Antibody Fv variants against ribosomal protein bS6

The target is small ribosomal subunit protein bS6 from a Halanaerobiaceae bacterium: MTRLYETAFVLRPDLEEEARDALLERIKGIITDNQGEIVEVDVWGNKKLAYEINKYDTGFYVIMTFKGGTALVKELERNFRILDGVLRSLVINKEG

The starting binder is an antibody Fv: VH: EVQLVESGGGLVQPGGSLRLSCAASGFTVSDDWIHWVRQAPGKGLEWIGEIKAGADAINVHEKFKDRFTISVDKAKNSAYLQMNSLRAEDTAVYYCTRMDVWGSPDGDSDVWGQGTLVTVSS VL: DIQLTQSPSSLSASVGDRVTITCRASESLNGFPYILLQWYQQKPGKAPKLLIYAASYLQSGVPSRFSGSGSGTDFTLTISSLQPEDFATYYCQQAEGGPTFGQGTKLEIK

This is the structural model for those sequences.
Amino acid sequence: MTRLYETAFVLRPDLEEEARDALLERIKGIITDNQGEIVEVDVWGNKKLAYEINKYDTGFYVIMTFKGGTALVKELERNFRILDGVLRSLVINKEG
Amino acid sequence: EVQLVESGGGLVQPGGSLRLSCAASGFTVSDDWIHWVRQAPGKGLEWIGEIKAGADAINVHEKFKDRFTISVDKAKNSAYLQMNSLRAEDTAVYYCTRMDVWGSPDGDSDVWGQGTLVTVSS
Amino acid sequence: DIQLTQSPSSLSASVGDRVTITCRASESLNGFPYILLQWYQQKPGKAPKLLIYAASYLQSGVPSRFSGSGSGTDFTLTISSLQPEDFATYYCQQAEGGPTFGQGTKLEIK
């Protein structure tokens, strides 16, 4: 069952631009490699965090809208947990 | 099956110390945010702190920073809460949990232990 | 810290009733990019269970009679038709600042 999701994730602000871009492409690849369709990518850039995370007071915010199944969401959330460059993430089921 | 099991609670005198353990099974504890939350008898939930050992990230609420320390032992796949200079007000059930404070659509991602009771009494 | 104040502290209701519980934050939860406010259910002797995340989104497996709403400082959990298994204590939780919980609302059978 394919559903519409939105994810917000926060990358470390101290990544070199090339490493950050590669990480973003890796995250996009998780979606497309798991039968997902990216609908929109909205790069917000560096923003002040609500509270410090590991002494960072800013983070690099990306908002992504995608379609996919629950297996994709589980895999995406697993990768957000283990990727060192990701400070925080949230996935929203737009249809429920 | 993903599980968290707290242990190490018990009776301790004011001023004493106690180390709580949180044994994880079914996942690698250092890969996730592990939180400690307590609940005094008849009272609400209180967040103590969090650790993601794989990212070298530890946050402890200012109320507890001077007395409580959170750590992970990867070899034992366990998290720990070290509590020092205990007071009567620290009497509570202590939970460890794998949770996302931002929330998650996946019901399987949040895991709570059964809790371990700490009683601080003279 | 952002303080969360729930109202009422307790209430009694009957099966089938519509129940509303409120959570007021000491400062506006502006959401960046989402409003980081959750609702938890806790039954006696059990660990809390997440019901609602990001103010209004339903956790997988949670009955549709539960709903969340609100913005700014005022948030509401609604149970549209109360069932016997819904008698529990409910907590709101925010992560706009360091995580904090409301003091809880105990829902009892009338």

Binder residues carry the prefix H: or L: for the heavy or light chain, and target residues have none. Numbering runs sequentially along each chain and follows no antibody scheme. Every structure and binding effect described here is a computational prediction rather than a measurement.

The site spans a helix bearing K74, E77 and R81, a sheet face that includes A8, V10 and R88 through I92, and the loop around Y51. At the start, CDR-H3 lays H:W102 on the sheet and pairs H:D106 and H:D108 with K74. The other heavy-chain loops meet R81, R88 and Y51, while light-chain aromatics cover W44, Y61, L90 and I92. Each variant is made from the baseline, meaning the best design so far, and compared with it.

1. H:P105V is a predicted gain for binding. This CDR-H3 proline lies against E77 and V91. Valine keeps the V91 contact, reaches V73 and makes a backbone hydrogen bond to E77. The backbone of H:D106 also bonds to E77, while H:S104 stops doing so. Proline has no amide hydrogen to donate, so the likely benefit is a backbone that can engage the glutamate. The swap enters the baseline.

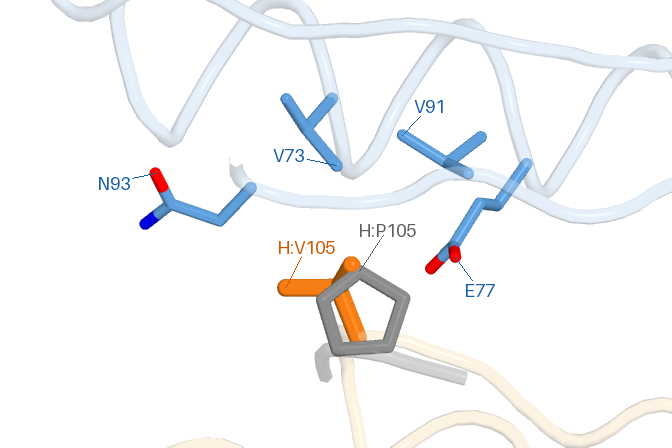
H:P105V is shown with target V73, E77, V91 and N93, with the old side chain gray, the new one orange and target residues blue, as in all the close-ups. The close-ups each come from a single predicted structure, whose polar contacts are dashed; the text goes by what most predictions agree on, which may be fewer bonds.

2. The model suggests that H:K52L leaves affinity lower than before. The CDR-H2 lysine donates hydrogen bonds to the backbone of R81, L83 and V86, where the helix gives way to a loop. Leucine cannot donate and only grazes V86. This pocket appears to need a polar, positive tip, and a regained contact between H:W33 and I53 does not compensate. Lysine stays.

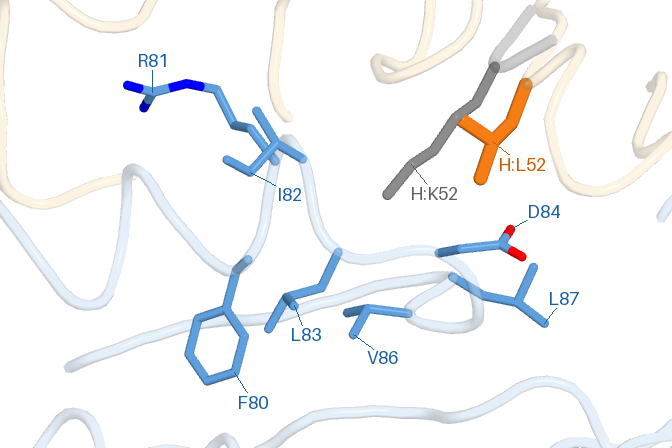
H:K52L is shown with the target stretch from F80 to D84, plus V86 and L87.

3. When introduced into this binder, L:E96F is predicted to improve binding. The CDR-L3 glutamate has only slight contact with A50 and Y51, whereas phenylalanine rests against A50. That nonpolar contact may help, but L:F32 lets go of W44 and L:P33 of A8 and I63, so the contacts explain the gain poorly. The swap is carried forward.

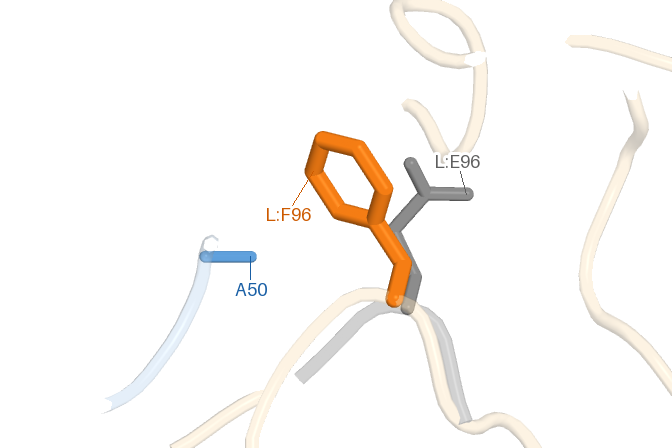
L:E96F is shown beside target A50.

4. With L:F32Y, binding is expected to decrease relative to the baseline. The CDR-L1 phenylalanine sits against Y61. Tyrosine shifts to W44, and neighboring L:P33 recovers I63. The added hydroxyl finds no hydrogen-bond partner on the target in this model, which may make the move away from Y61 a poor trade. Phenylalanine is kept.

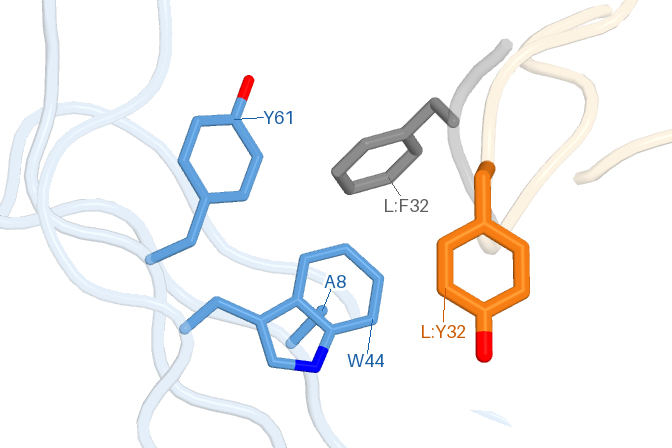
L:F32Y is shown with target A8, W44 and Y61.

5. For H:A55D, the predicted effect on binding is unfavorable. The CDR-H2 alanine touches D84. Aspartate keeps that contact and bonds to the backbone of G85, but it puts a negative charge beside another. The surroundings also shift: H:A57 and H:I58 engage N54, while H:K52 loses its bond to the V86 backbone and H:W33 its bond to the L87 backbone. This rearrangement may matter as much as the charge. The baseline is unchanged.

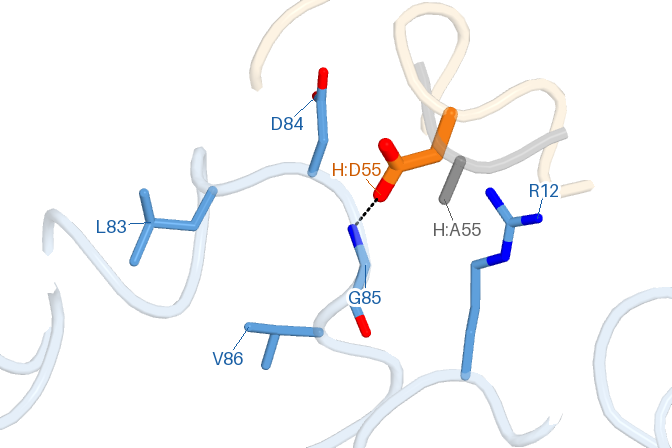
H:A55D is shown with target R12, L83, D84, G85 and V86.

6. With H:E50Q, modelled affinity falls sharply. The CDR-H2 glutamate forms a salt bridge with R88 and a hydrogen bond to Y51. Glutamine is nearly the same size but uncharged, and it keeps neither, merely brushing Y51. H:W33 also comes away from L87. So large a loss from so small a change suggests that the carboxylate anchors this part of the interface. Glutamate stays.

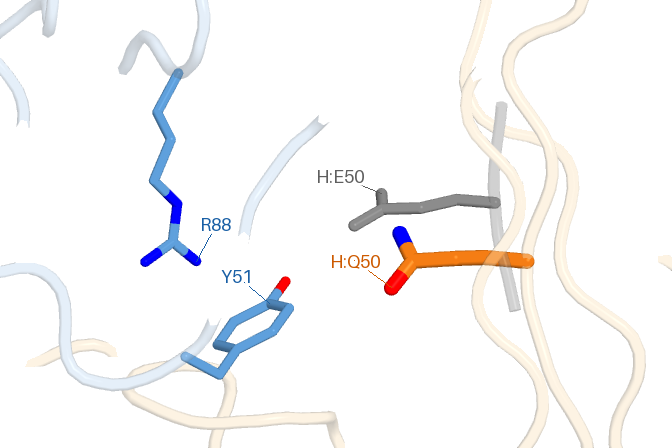
H:E50Q is shown with target Y51 and R88.

7. H:S104N is binding-neutral in the prediction. Serine and asparagine both make only glancing contact with E77, and nothing changes elsewhere. In this baseline, the CDR-H3 position seems to ask little of a small polar side chain. The swap is not adopted.

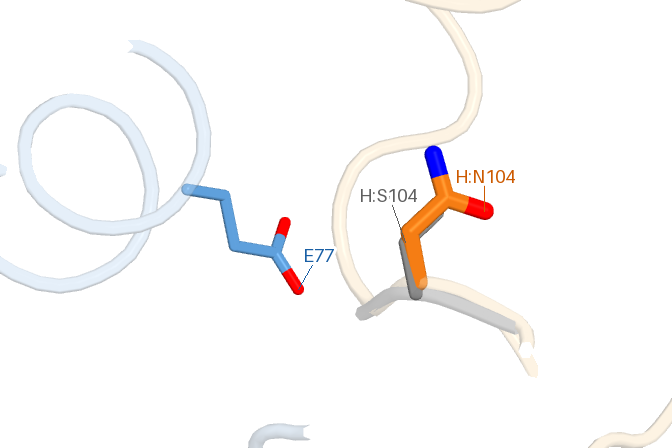
H:S104N is shown beside target E77.

8. The model suggests that H:S109N/L:P33D/L:F96D leaves affinity higher than before. In CDR-H3, a serine that hardly reaches R81 becomes an asparagine that bonds to both E77 and R81. An amide can donate and accept hydrogen bonds, which suits these oppositely charged neighbors. L:D33 lies against W44 as the proline does, and L:D96 gives up most of the A50 contact, so a ring there is evidently not essential. L:F32 regains W44, and H:V101 eases away from R88. The asparagine offers the clearest explanation, but no swap is isolated, and all three enter the baseline together.

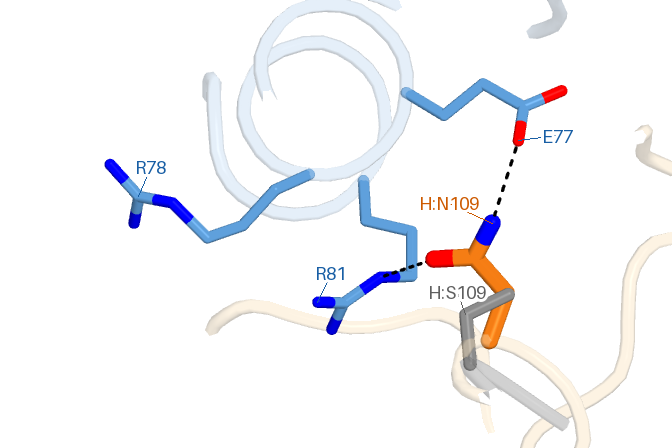
H:S109N is shown with target E77, R78 and R81.

9. Introduced together, H:D100S/H:V105A/L:F32Y are predicted to have little effect on binding. H:100 only skims S89 with either side chain. Alanine at H:105 loses the side-chain contacts with V73, E77 and V91 but keeps the backbone bond to E77. L:Y32 leaves A8 and W44, stays on Y61 and now bonds to the A50 backbone, a partner it lacks in variant 4. Gains and losses may cancel, so none of these swaps can be called neutral alone. None is kept.

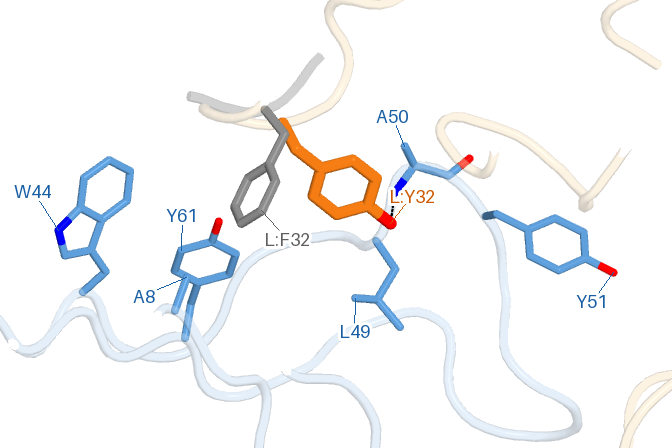
L:F32Y is shown with target A8, W44, L49, A50, Y51 and Y61.

10. With H:V101Y, binding is expected to drop far below the baseline. This CDR-H3 valine is only marginally in contact with Y51 and R88, and the much larger tyrosine gets no better hold. Around it, H:W33 gains R88 and H:W102 gains Y61, while H:K52 loses its bond to the L83 backbone and H:A55 its bond to Y56. The direct contacts do not explain the loss; valine may instead help set the shape of the surrounding loops. It stays.

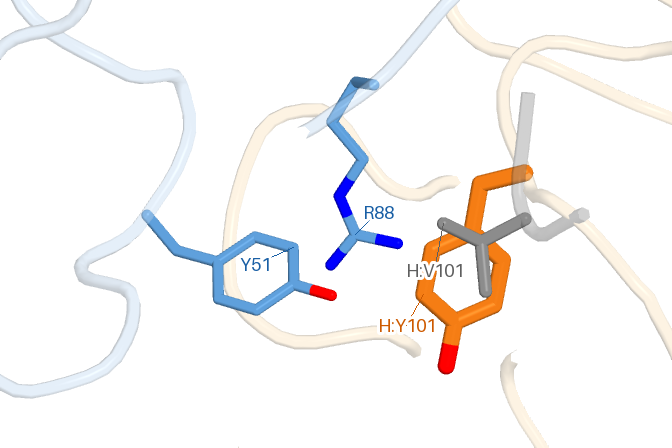
H:V101Y is shown with target Y51 and R88.

11. For H:A55K/H:V105E/L:G98R, the computed effect on binding is about neutral. H:K55 forms a salt bridge with D84, and its backbone bond moves from Y56 to N54. H:E105 touches V73 and N93, giving up V91 but keeping the backbone bond to E77. In CDR-L3, L:R98 lies against Y51, which glycine scarcely reaches. Against these additions, H:K52 and H:W33 lose their bonds to V86 and L87, as in variant 5. The new contacts plausibly just offset those displaced, and the baseline stands.

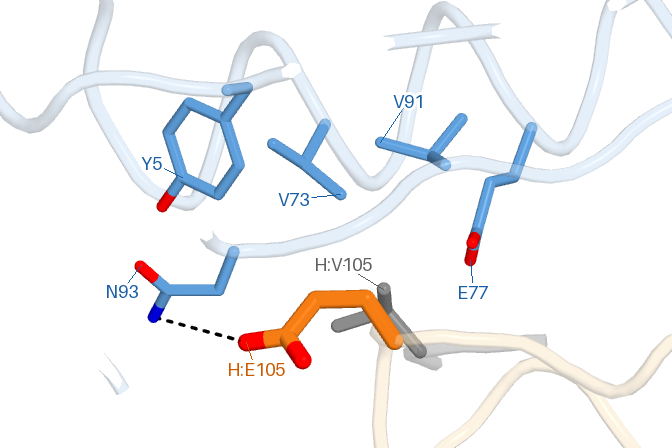
H:V105E is shown with target Y5, V73, E77, V91 and N93.

12. With H:V105P, a return to the starting residue, predicted affinity falls steeply. Proline still touches E77 and V91, but the V73 contact goes, as do the backbone bonds from H:105 and H:D106 to E77. H:W102 also loses L90. Alanine and glutamate both keep the H:105 backbone bond in combinations that hold level, which suggests that the free amide matters more than the exact side chain. Valine is retained.

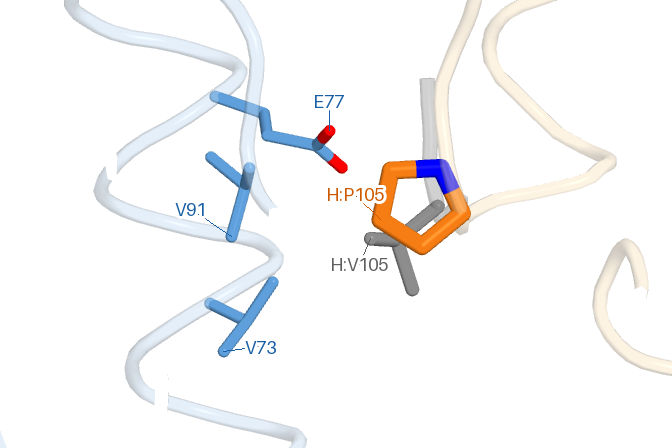
H:V105P is shown with target V73, E77 and V91.

13. H:A55R/H:N59G/L:Y53N is a large predicted loss for binding. The model cannot place this variant reliably on the target, so its new contacts are unknown. In the baseline, H:A55 bonds through its backbone to Y56, and H:N59 of CDR-H2 lies against Y51 and I53. The framework residue L:Y53 covers L90 and bonds to the V91 backbone. Trimming side chains at separate patches while adding a bulky arginine could unseat the binder, but the blame cannot be divided. The set is dropped.

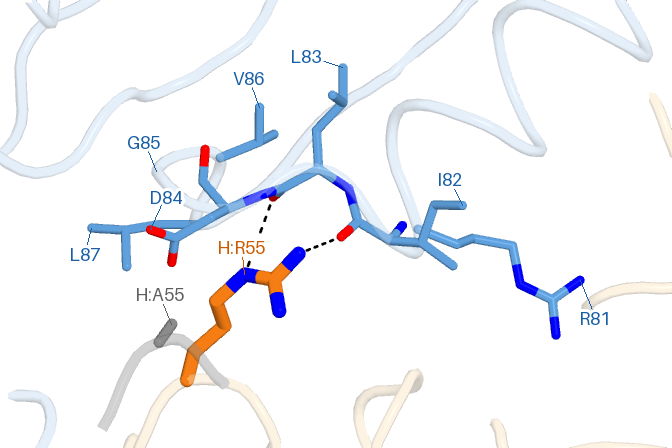
H:A55R is shown with the target stretch from R81 to L87.

14. The model suggests that H:V101G leaves affinity much lower than before. Glycine loses even the faint contact with Y51 and R88. H:K52 again loses its bond to L83, and H:V105 no longer lies against E77. Since both tyrosine and glycine fare badly, the position probably needs a side chain of about valine's size to support the loop, a role that target contacts alone do not reveal. Valine stays.

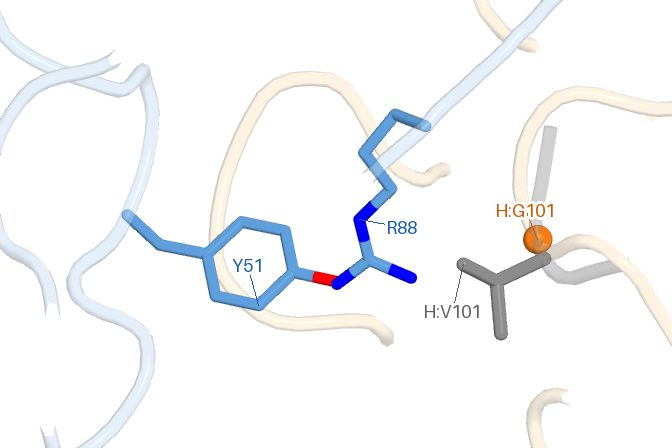
H:V101G is shown with target Y51 and R88.

15. When introduced into this binder, H:A55N is predicted to impair binding. Asparagine touches D84 and bonds to the backbone of D84 and V86. However, the alanine's backbone bond to Y56 is gone, along with the salt bridge between H:D56 and K55. Asparagine is uncharged, so repulsion cannot be a general explanation for losses here. More likely, larger side chains engage the D84 loop at the cost of other CDR-H2 contacts. Alanine is kept.

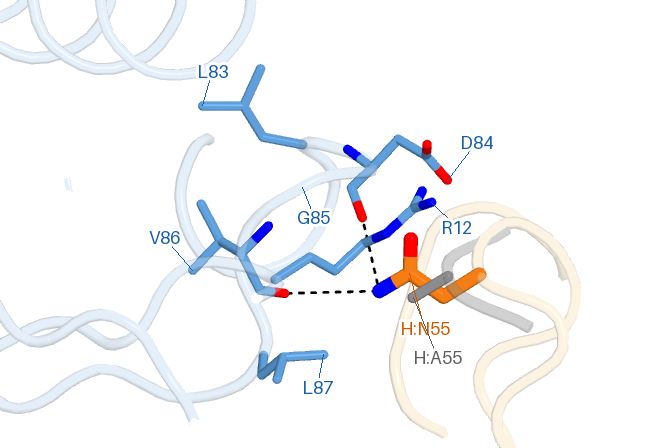
H:A55N is shown with target R12 and the stretch from L83 to L87.

16. With H:N109E, binding is expected to decrease from the baseline. Glutamate forms a salt bridge with R81 but cannot donate a hydrogen bond to E77 as asparagine does. H:D108 also loses its salt bridge with K74, H:V105 its side-chain contact with E77, and H:W102 its contact with L90. Another acid in this already acidic loop, close to E77, seems to cost more than pairing with R81 returns. Asparagine stays.

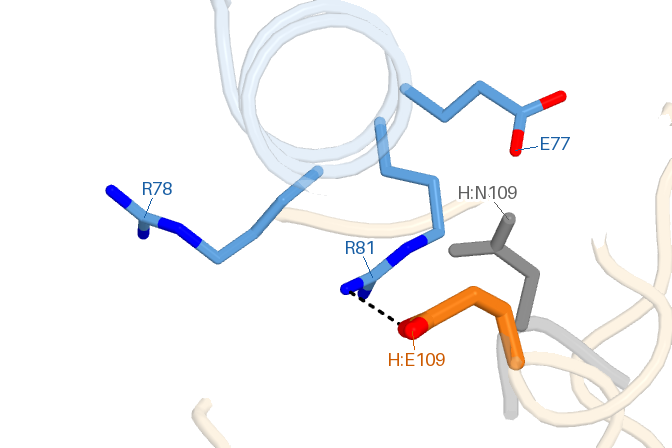
H:N109E is shown with target E77, R78 and R81.

The best design overall is variant 8, which differs from the start by H:P105V/H:S109N/L:P33D/L:E96D. It is predicted to bind far better than the starting Fv, and its interface is modelled with confidence.

Its sequence is: VH: EVQLVESGGGLVQPGGSLRLSCAASGFTVSDDWIHWVRQAPGKGLEWIGEIKAGADAINVHEKFKDRFTISVDKAKNSAYLQMNSLRAEDTAVYYCTRMDVWGSVDGDNDVWGQGTLVTVSS VL: DIQLTQSPSSLSASVGDRVTITCRASESLNGFDYILLQWYQQKPGKAPKLLIYAASYLQSGVPSRFSGSGSGTDFTLTISSLQPEDFATYYCQQADGGPTFGQGTKLEIK

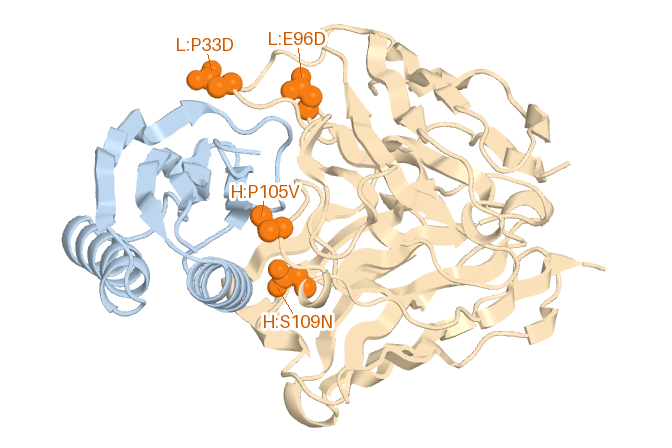
The whole final complex is shown with the target pale blue, the binder pale orange and the side chains that differ from the start as orange spheres.

Against this target, the predictions favor a carboxylate at H:50 for R88 and Y51, and a lysine at H:52 for the backbone of R81, L83 and V86. Along the helix, they favor a free backbone amide at H:105 facing E77, with valine the best-supported side chain, and a neutral donor and acceptor at H:109 between E77 and R81. They also favor valine at H:101, alanine at H:55 and phenylalanine at L:32.

The final model also rests on H:W102, L:Y34, L:Y53 and L:Y57 covering the sheet, H:W33 against I53 and L87, and the acids H:D32, H:D106 and H:D108 pairing with R81 and K74. None of these is tested alone, and the value of the aspartates at L:33 and L:96 is likewise unresolved.

The predictions argue against proline at H:105, removing the charge at H:50 or H:52, a much larger or smaller residue at H:101, aspartate or asparagine at H:55, and glutamate at H:109. In these models, an added hydrogen bond or salt bridge tends not to pay when it displaces the contacts around it.